User: My target is the bacterial putative hydrolase EbsB: MLRIYVDAATKGNPGESGGGIVYLTDQSRQQLHVPLGIVSNHEAEFKVLIEALKKAIANEDNQQTVLLHSDSKIVVQTIEKNYAKNEKYQPYLAEYQQLEKNFPLLLIEWLPESQNKAADMLARQALQKFYPNKK

The starting design is a 75-residue minibinder: MSEEERRRARLQAISASLKDAMEGLQRIRAELNRMLKSGDRGGLSAETIEFMISVITAIRDGLKGMHRAVKRQLM

In silico complex, binder last:
């Protein structure tokens, strides 16, 4: 089983955004920093989830059960309903739907922010790493 | 243990069992697909195997919905 935890950190809304990914295989624990560009906070939560799924496909870890955790209720609910009321999120949902086809079993689960601290720390580190001090 | 902690523990146990069941169904489906692809069907017709795959897929999808409902109560 592949277990993934994602979170995003954003300077403003919209703003420069960093993603944190905790990536757990049976053999290893990886901690990943990803740049997310300039997006709103909810868009950043979608983007980091998408980047984590792309990582799983690229690593050929997608053929097992994949369990992905997010503390974003909007992201989890949008995926569960398979519908984005807000037009802003429709491109992200569409990309998720295409990526999902590569997974024999993919489960997206919500968890409270208090239980996602490692991914949050990585997201804050990514923000500093890719978008350091402005002049 | 508080009543809320007991409630959450029971829902987590149901969630874990639903995940285990979905994984079991995926293993069965993967084997049935290999039998179709190889032509070594153990005495089952291709039509029978295809029916079994469709039933297992429907059950897995139902369990996915149940797992989602349980996790929502924990959200």
């Amino acid at each position: 089983m592949l277990r993934i935890y994602v979170d995003a950190a954003t300077k403003g809304n919209p703003g420069e955004s960093g993603g944190g990914i905790v990536y757990l295989t049976d053999q290893s624990r990886q901690q990943l920093h990803v740049p997310l560009g300039i997006v709103s906070n909810h868009e950043a939560e979608f983007k980091v989830l998408i980047e984590a799924l792309k990582k799983a496909i690229a690593n050929e870890d997608n053929q097992q059960t994949v369990l992905l955790h997010s503390d974003s209720k909007i992201v989890v609910q949008t995926i569960e309903k398979n519908y984005a009321k807000n037009e802003k999120y429709q491109p992200y949902l569409a990309e998720y739907q295409q990526l999902e086809k590569n997974f024999p079993l993919l489960l997206i689960e919500w968890l409270p922010e208090s239980q996602n601290k490692a991914a949050d720390m990585l997201a804050r580190q990514a923000l500093q790493k890719f978008y350091p001090n402005k002049k | 243990m508080s009543e809320e902690e007991r409630r959450r523990a029971r829902l987590q146990a149901i969630s874990a069992s639903l995940k285990d069941a979905m994984e079991g169904l995926q293993r069965i489906r993967a084997e049935l697909n290999r039998m179709l692809k190889s032509g070594d069907r153990g005495g089952l017709s291709a039509e029978t195997i295809e029916f079994m795959i469709s039933v297992i897929t429907a059950i897995r999808d139902g369990l996915k919905g149940m797992h989602r409902a349980v996790k929502r109560q924990l959200m």

How does it sit?

Expert: All structures and binding outcomes here are computed predictions, not assay results. Two binder helices lie against the target's strands. On the first, Lys19, Met22, Glu23 and Gln26 meet the area around target Thr65, Leu105 and Leu107. On the second, Arg60 and Lys64 hydrogen-bond to the target backbone, His67 and Lys71 engage target Glu109, and Arg68 meets target Glu80. The binder's last residue, Met75, rests on target Lys73 and Trp110.

User: For the first trial, does Glu23Asp make it bind better?

Expert: Glu23 touches and hydrogen-bonds to target Thr65. Yes, predicted binding goes up, and this variant becomes the template, the best design so far. Asp23 keeps both contacts and adds target Met1, while binder Lys64 loses a salt bridge to target Glu100. The shorter acid probably fits more snugly.

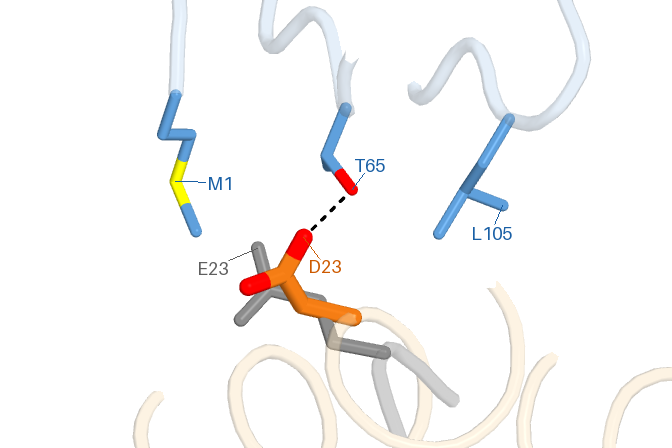
Glu23Asp beside target Met1 and Thr65, with the old side chain gray, the new one orange and target residues blue. Here and below, any dashes link polar atoms that lie close in one sampled model; the description keeps to bonds found in a majority of the models.

User: I'm tempted to drop Gln26Tyr. Would I miss a better binder?

Expert: Gln26 lies against target Pro104 and Leu105. No, drop it; predicted binding declines sharply. No reliable pose emerges, so I can only infer that the aromatic ring is too bulky here.

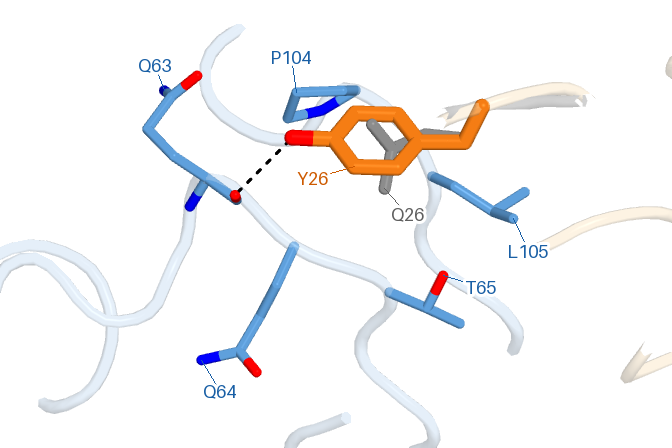
Gln26Tyr with target Thr65, Pro104 and Leu105.

User: How does His67Arg fare compared with the template?

Expert: His67 rests on target Glu109 and hydrogen-bonds to it. The variant is predicted to fare far worse, and cannot be placed with confidence. Although arginine complements an acid, histidine's compact shape may matter more than charge.

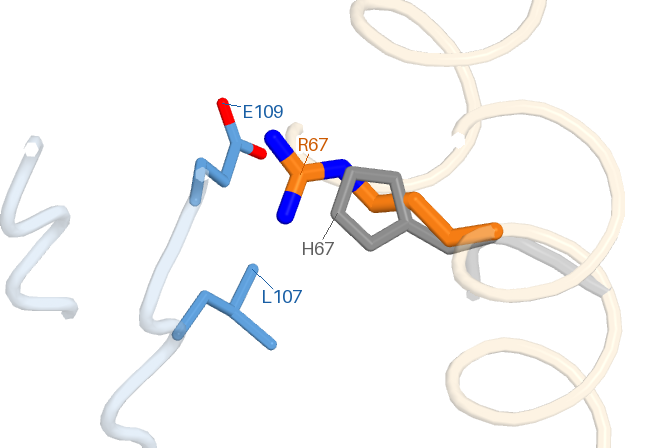
His67Arg laid onto the earlier pose, with target Leu107 and Glu109.

User: Can Lys71Asn be regarded as beneficial?

Expert: Lys71 forms a salt bridge with target Glu109. Yes, the mutation is modelled as beneficial and joins the template. Asn71 hydrogen-bonds to that glutamate, and binder Met75 gains contact with target Val76. A shorter polar side chain may let this end of the helix settle better.

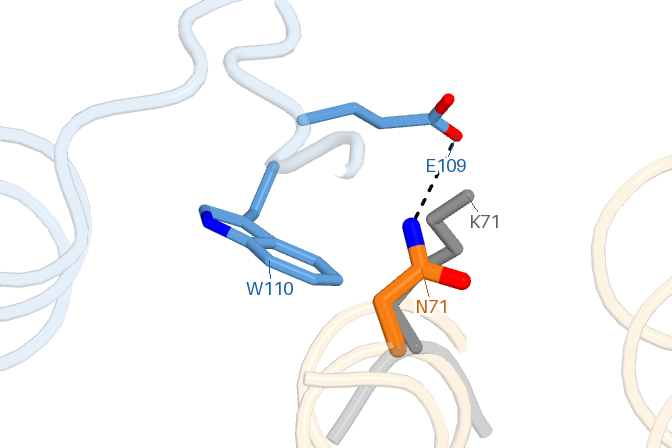
Lys71Asn with target Glu109 and Trp110.

User: Quick question: does Arg60Gly improve binding?

Expert: Arg60 hydrogen-bonds to the backbone of target Pro104. No, predicted binding stays about the same, so the template stands. Gly60 makes no lasting contact, but binder Lys64 bonds to the backbone of target Leu106, perhaps compensating.

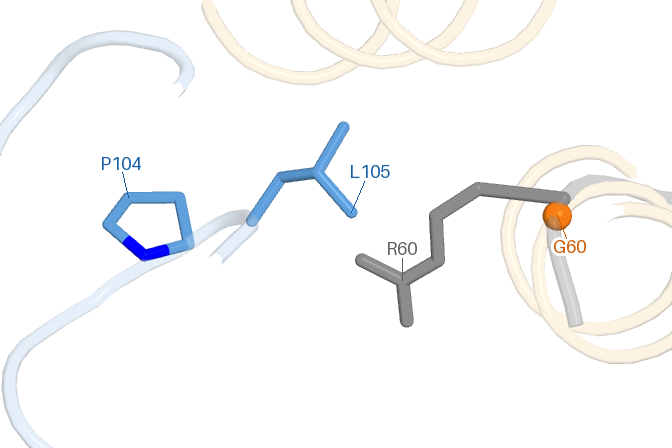
Arg60Gly with target Pro104 and Leu105.

User: Would skipping Arg68Glu mean missing a better binder?

Expert: Arg68 leans on target Glu80. No, skip it; computed binding falls steeply. There is no dependable pose to inspect, but repulsion between the two acids is a plausible cause.

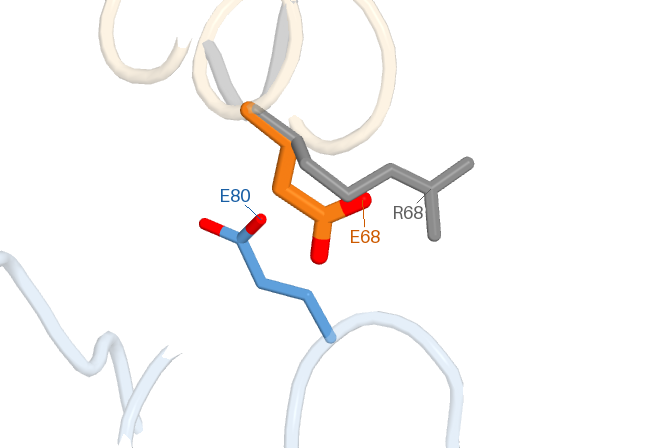
Arg68Glu laid onto the earlier pose, with target Glu80.

User: How does Glu3Arg fare?

Expert: Glu3, early in the first helix, has no stable contact with the target. The variant fares about equally in the prediction and is not kept. Arg3 finds no partner either, which probably explains why reversing the charge matters so little.

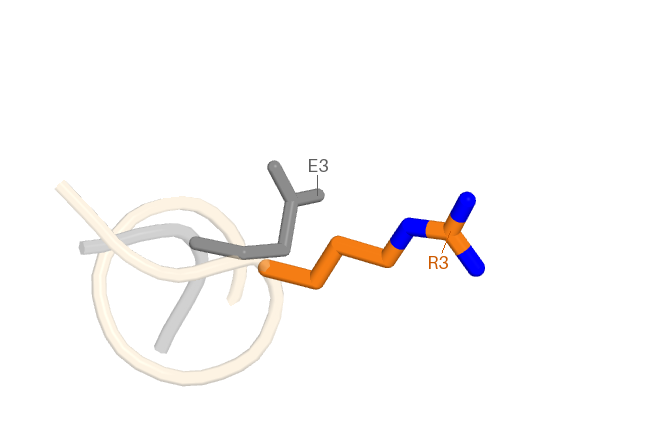
Glu3Arg, with no target residue near enough to draw.

User: Is Arg68Pro beneficial for engaging the target?

Expert: This again replaces the arginine against target Glu80. No, it is predicted to be detrimental. Pro68 still touches that glutamate, but binder Asn71 loses its packing against target Glu109. Proline removes the positive charge and may also strain the helix.

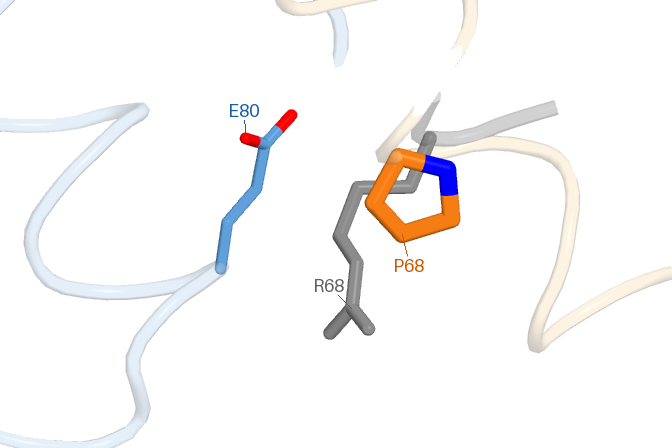
Arg68Pro with target Glu80.

User: Does Lys19Val make the binder bind better?

Expert: In the template, Lys19 touches target Leu67 and forms a salt bridge with target Glu109. Yes, predicted binding goes up, and the mutation is carried forward. Val19 gives up the salt bridge and nestles against target Met1 and Leu107. This greasy patch seems to suit a small hydrophobic side chain better than a charged one.

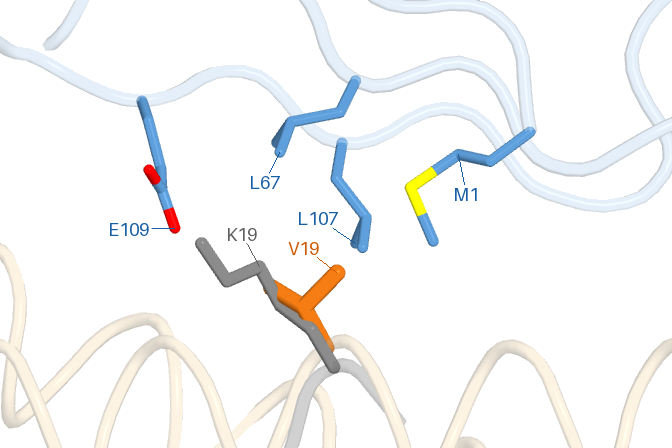
Lys19Val with target Met1, Leu67, Leu107 and Glu109.

User: If I drop Arg29Ile + Arg60Ile, do I miss a better binder?

Expert: Both arginines, one on each helix, hydrogen-bond to the backbone of target Pro104 in the template. Yes, keep the pair; it is predicted to bind better and enters the template. Ile29 has no steady partner, and Ile60 only grazes target Leu105. Elsewhere, binder Val19 gains target Leu67, and binder Asn71 bonds to target Glu80 and the Trp110 backbone. The helices may seat better, but neither mutation can be credited alone.

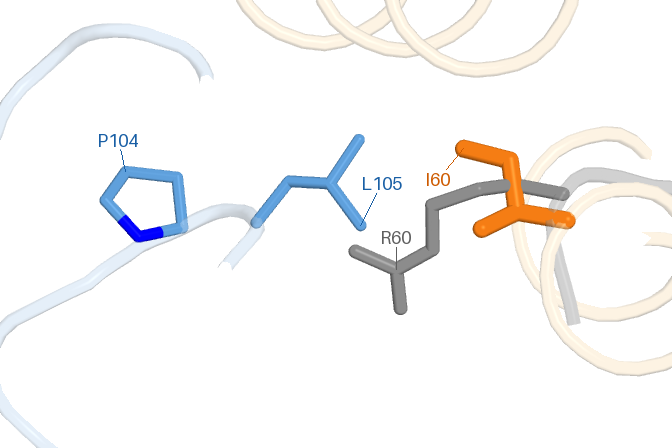
Arg60Ile with target Pro104 and Leu105.

User: How does Met75Arg compare with that template?

Expert: Met75 touches target Lys73, Val76, Gln77 and Trp110, and its backbone bonds to that lysine. The variant is expected to fare about equally, so methionine stays. Arg75 still touches target Lys73 and Trp110 and adds a salt bridge to target Glu80, which may offset the lost contacts.

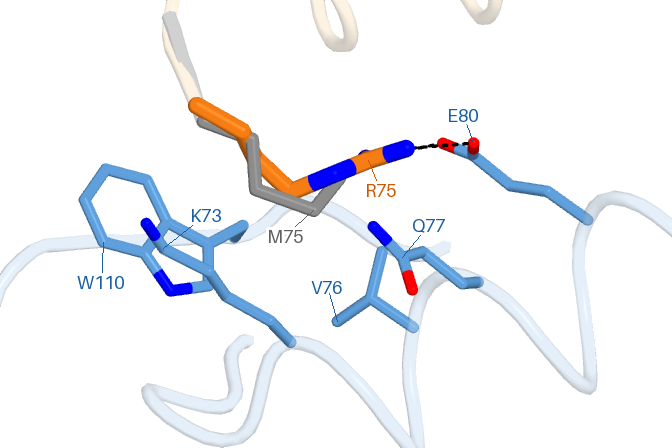
Met75Arg with target Lys73, Val76, Gln77, Glu80 and Trp110.

User: Can Asn71Gln be counted as beneficial?

Expert: Asn71 now hydrogen-bonds to target Glu80 and the Trp110 backbone. No, the change is computed to be inconsequential and is left out. Gln71 keeps the backbone bond and trades target Glu80 for contact with Glu109, suggesting that either amide serves.

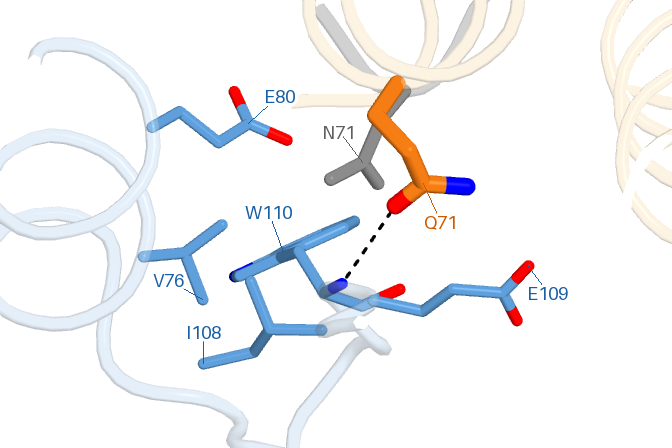
Asn71Gln with target Glu80, Glu109 and Trp110.

User: Does binding go up with Arg72Lys?

Expert: Arg72, on the second helix, only brushes target Glu80. No, predicted binding stays about the same, and the template is unchanged. Lys72 makes no persistent contact, so that light touch probably contributes little.

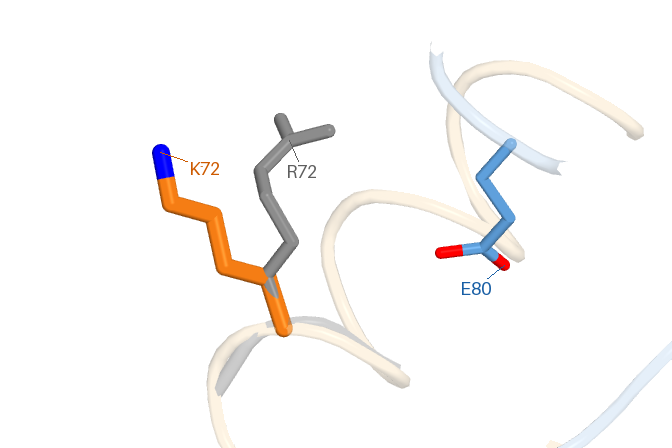
Arg72Lys with target Glu80.

User: Would leaving out Asp20Glu + Leu74Arg cost me a better binder?

Expert: Asp20 just reaches target Met1, and Leu74 skims target Trp110. No, the pair is predicted to bind about the same and can go. Glu20 forms a salt bridge with target Arg3. Arg74 forms another with target Glu109, while resting on target Trp110 and bonding to its backbone. These added contacts don't explain the unchanged outcome.

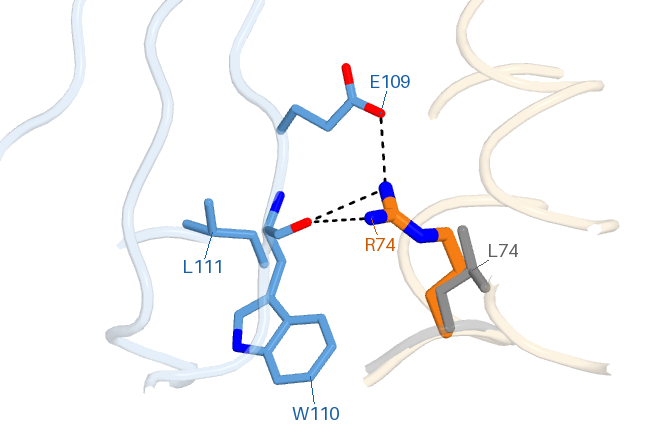
Leu74Arg with target Glu109, Trp110 and Leu111.

User: Briefly, how does Lys64Ile fare?

Expert: Lys64 lies across target Leu107. The variant fares about equally in the model, so lysine remains. Ile64 makes only glancing contact with target Leu105 and Leu107; its shorter reach may cancel any benefit of being more hydrophobic.

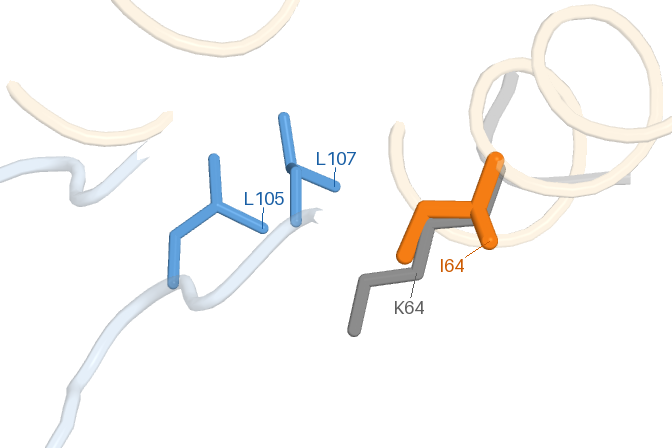
Lys64Ile with target Leu105 and Leu107.

User: Does Leu74Ile benefit engagement of the target?

Expert: Leu74, at the end of the second helix, scarcely meets target Trp110. No, the mutation is predicted to be inconsequential and is not adopted. Ile74 sits more fully on that tryptophan, and binder Arg8 and Gln12 reach target Pro112 and Gln115, respectively. These contacts apparently add little.

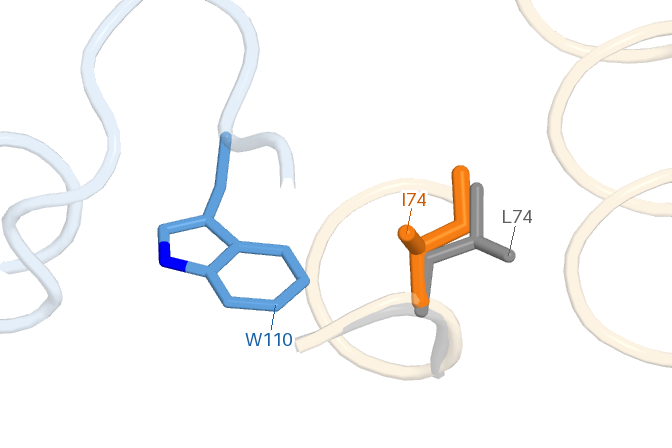
Leu74Ile with target Trp110.

User: Does Asp23Arg + Gln26Arg make it bind better?

Expert: Asp23 touches target Met1 and bonds to Thr65, while Gln26 rests on target Pro104 and Leu105. No, it is predicted to bind far worse. The pose shifts: Arg23 bonds to the backbone of target Phe103 and Pro104, and Arg26 only brushes target Glu80, Leu106 and Leu107. Binder Val19 loses target Met1 and Leu67, and binder Lys64 loses target Leu107. The long side chains may not fit the original seating, though the trial cannot separate their effects.

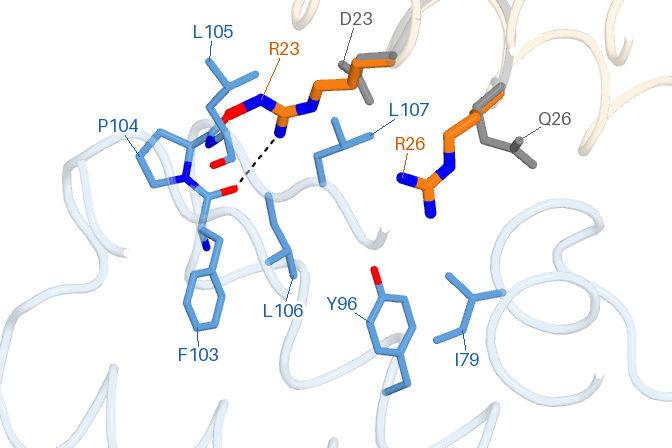
Asp23Arg + Gln26Arg, with the old binder laid onto the new pose, near target Phe103, Pro104 and Leu107.

User: I'm tempted to drop Gln12Arg. Would I miss an improvement?

Expert: Gln12, on the first helix, lightly touches target Gln115. No, predicted binding is about the same, so the template holds. Arg12 touches that residue just as lightly, suggesting a peripheral position.

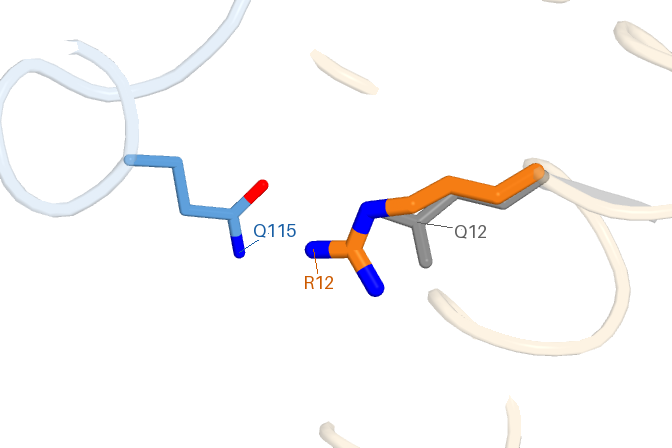
Gln12Arg with target Gln115.

User: Which design comes out best overall?

Expert: The template carrying Lys19Val + Glu23Asp + Arg29Ile + Arg60Ile + Lys71Asn is predicted to bind far better than the start, with a confidently modelled interface.

Its sequence is: MSEEERRRARLQAISASLVDAMDGLQRIIAELNRMLKSGDRGGLSAETIEFMISVITAIIDGLKGMHRAVNRQLM

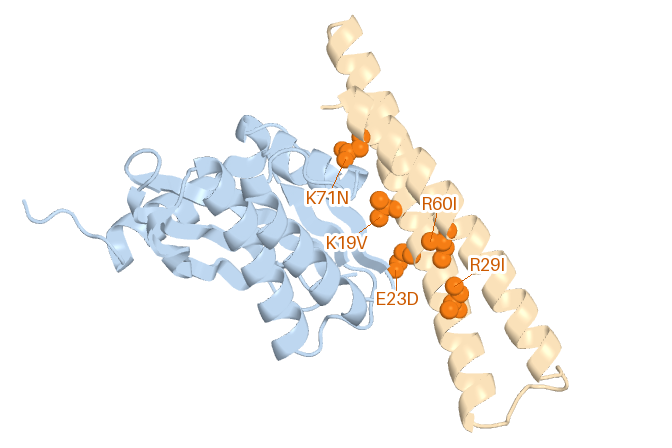
The final complex, with the target pale blue, the binder pale orange and side chains that differ from the start as orange spheres.

User: What does this target want from a binder?

Expert: On the binder's first helix, the predictions favor a small hydrophobic residue at 19 against target Met1, Leu67 and Leu107, a short acid at 23 bonding to target Thr65, and glutamine at 26 against target Pro104 and Leu105. On the second, they favor histidine at 67 for target Glu109, arginine at 68 beside target Glu80, and a neutral amide at 71 for the backbone of target Trp110. Isoleucines at 29 and 60 are favored as a pair. Binder Met22 and Lys64 also cover target Leu107, and either methionine or arginine serves at 75.

The predictions argue against tyrosine at 26, paired arginines at 23 and 26, arginine at 67, and glutamate or proline at 68. Extra salt bridges from 20, 74 or 75 bring no clear computed gain, so fit at the central positions appears to matter more than adding contacts around them.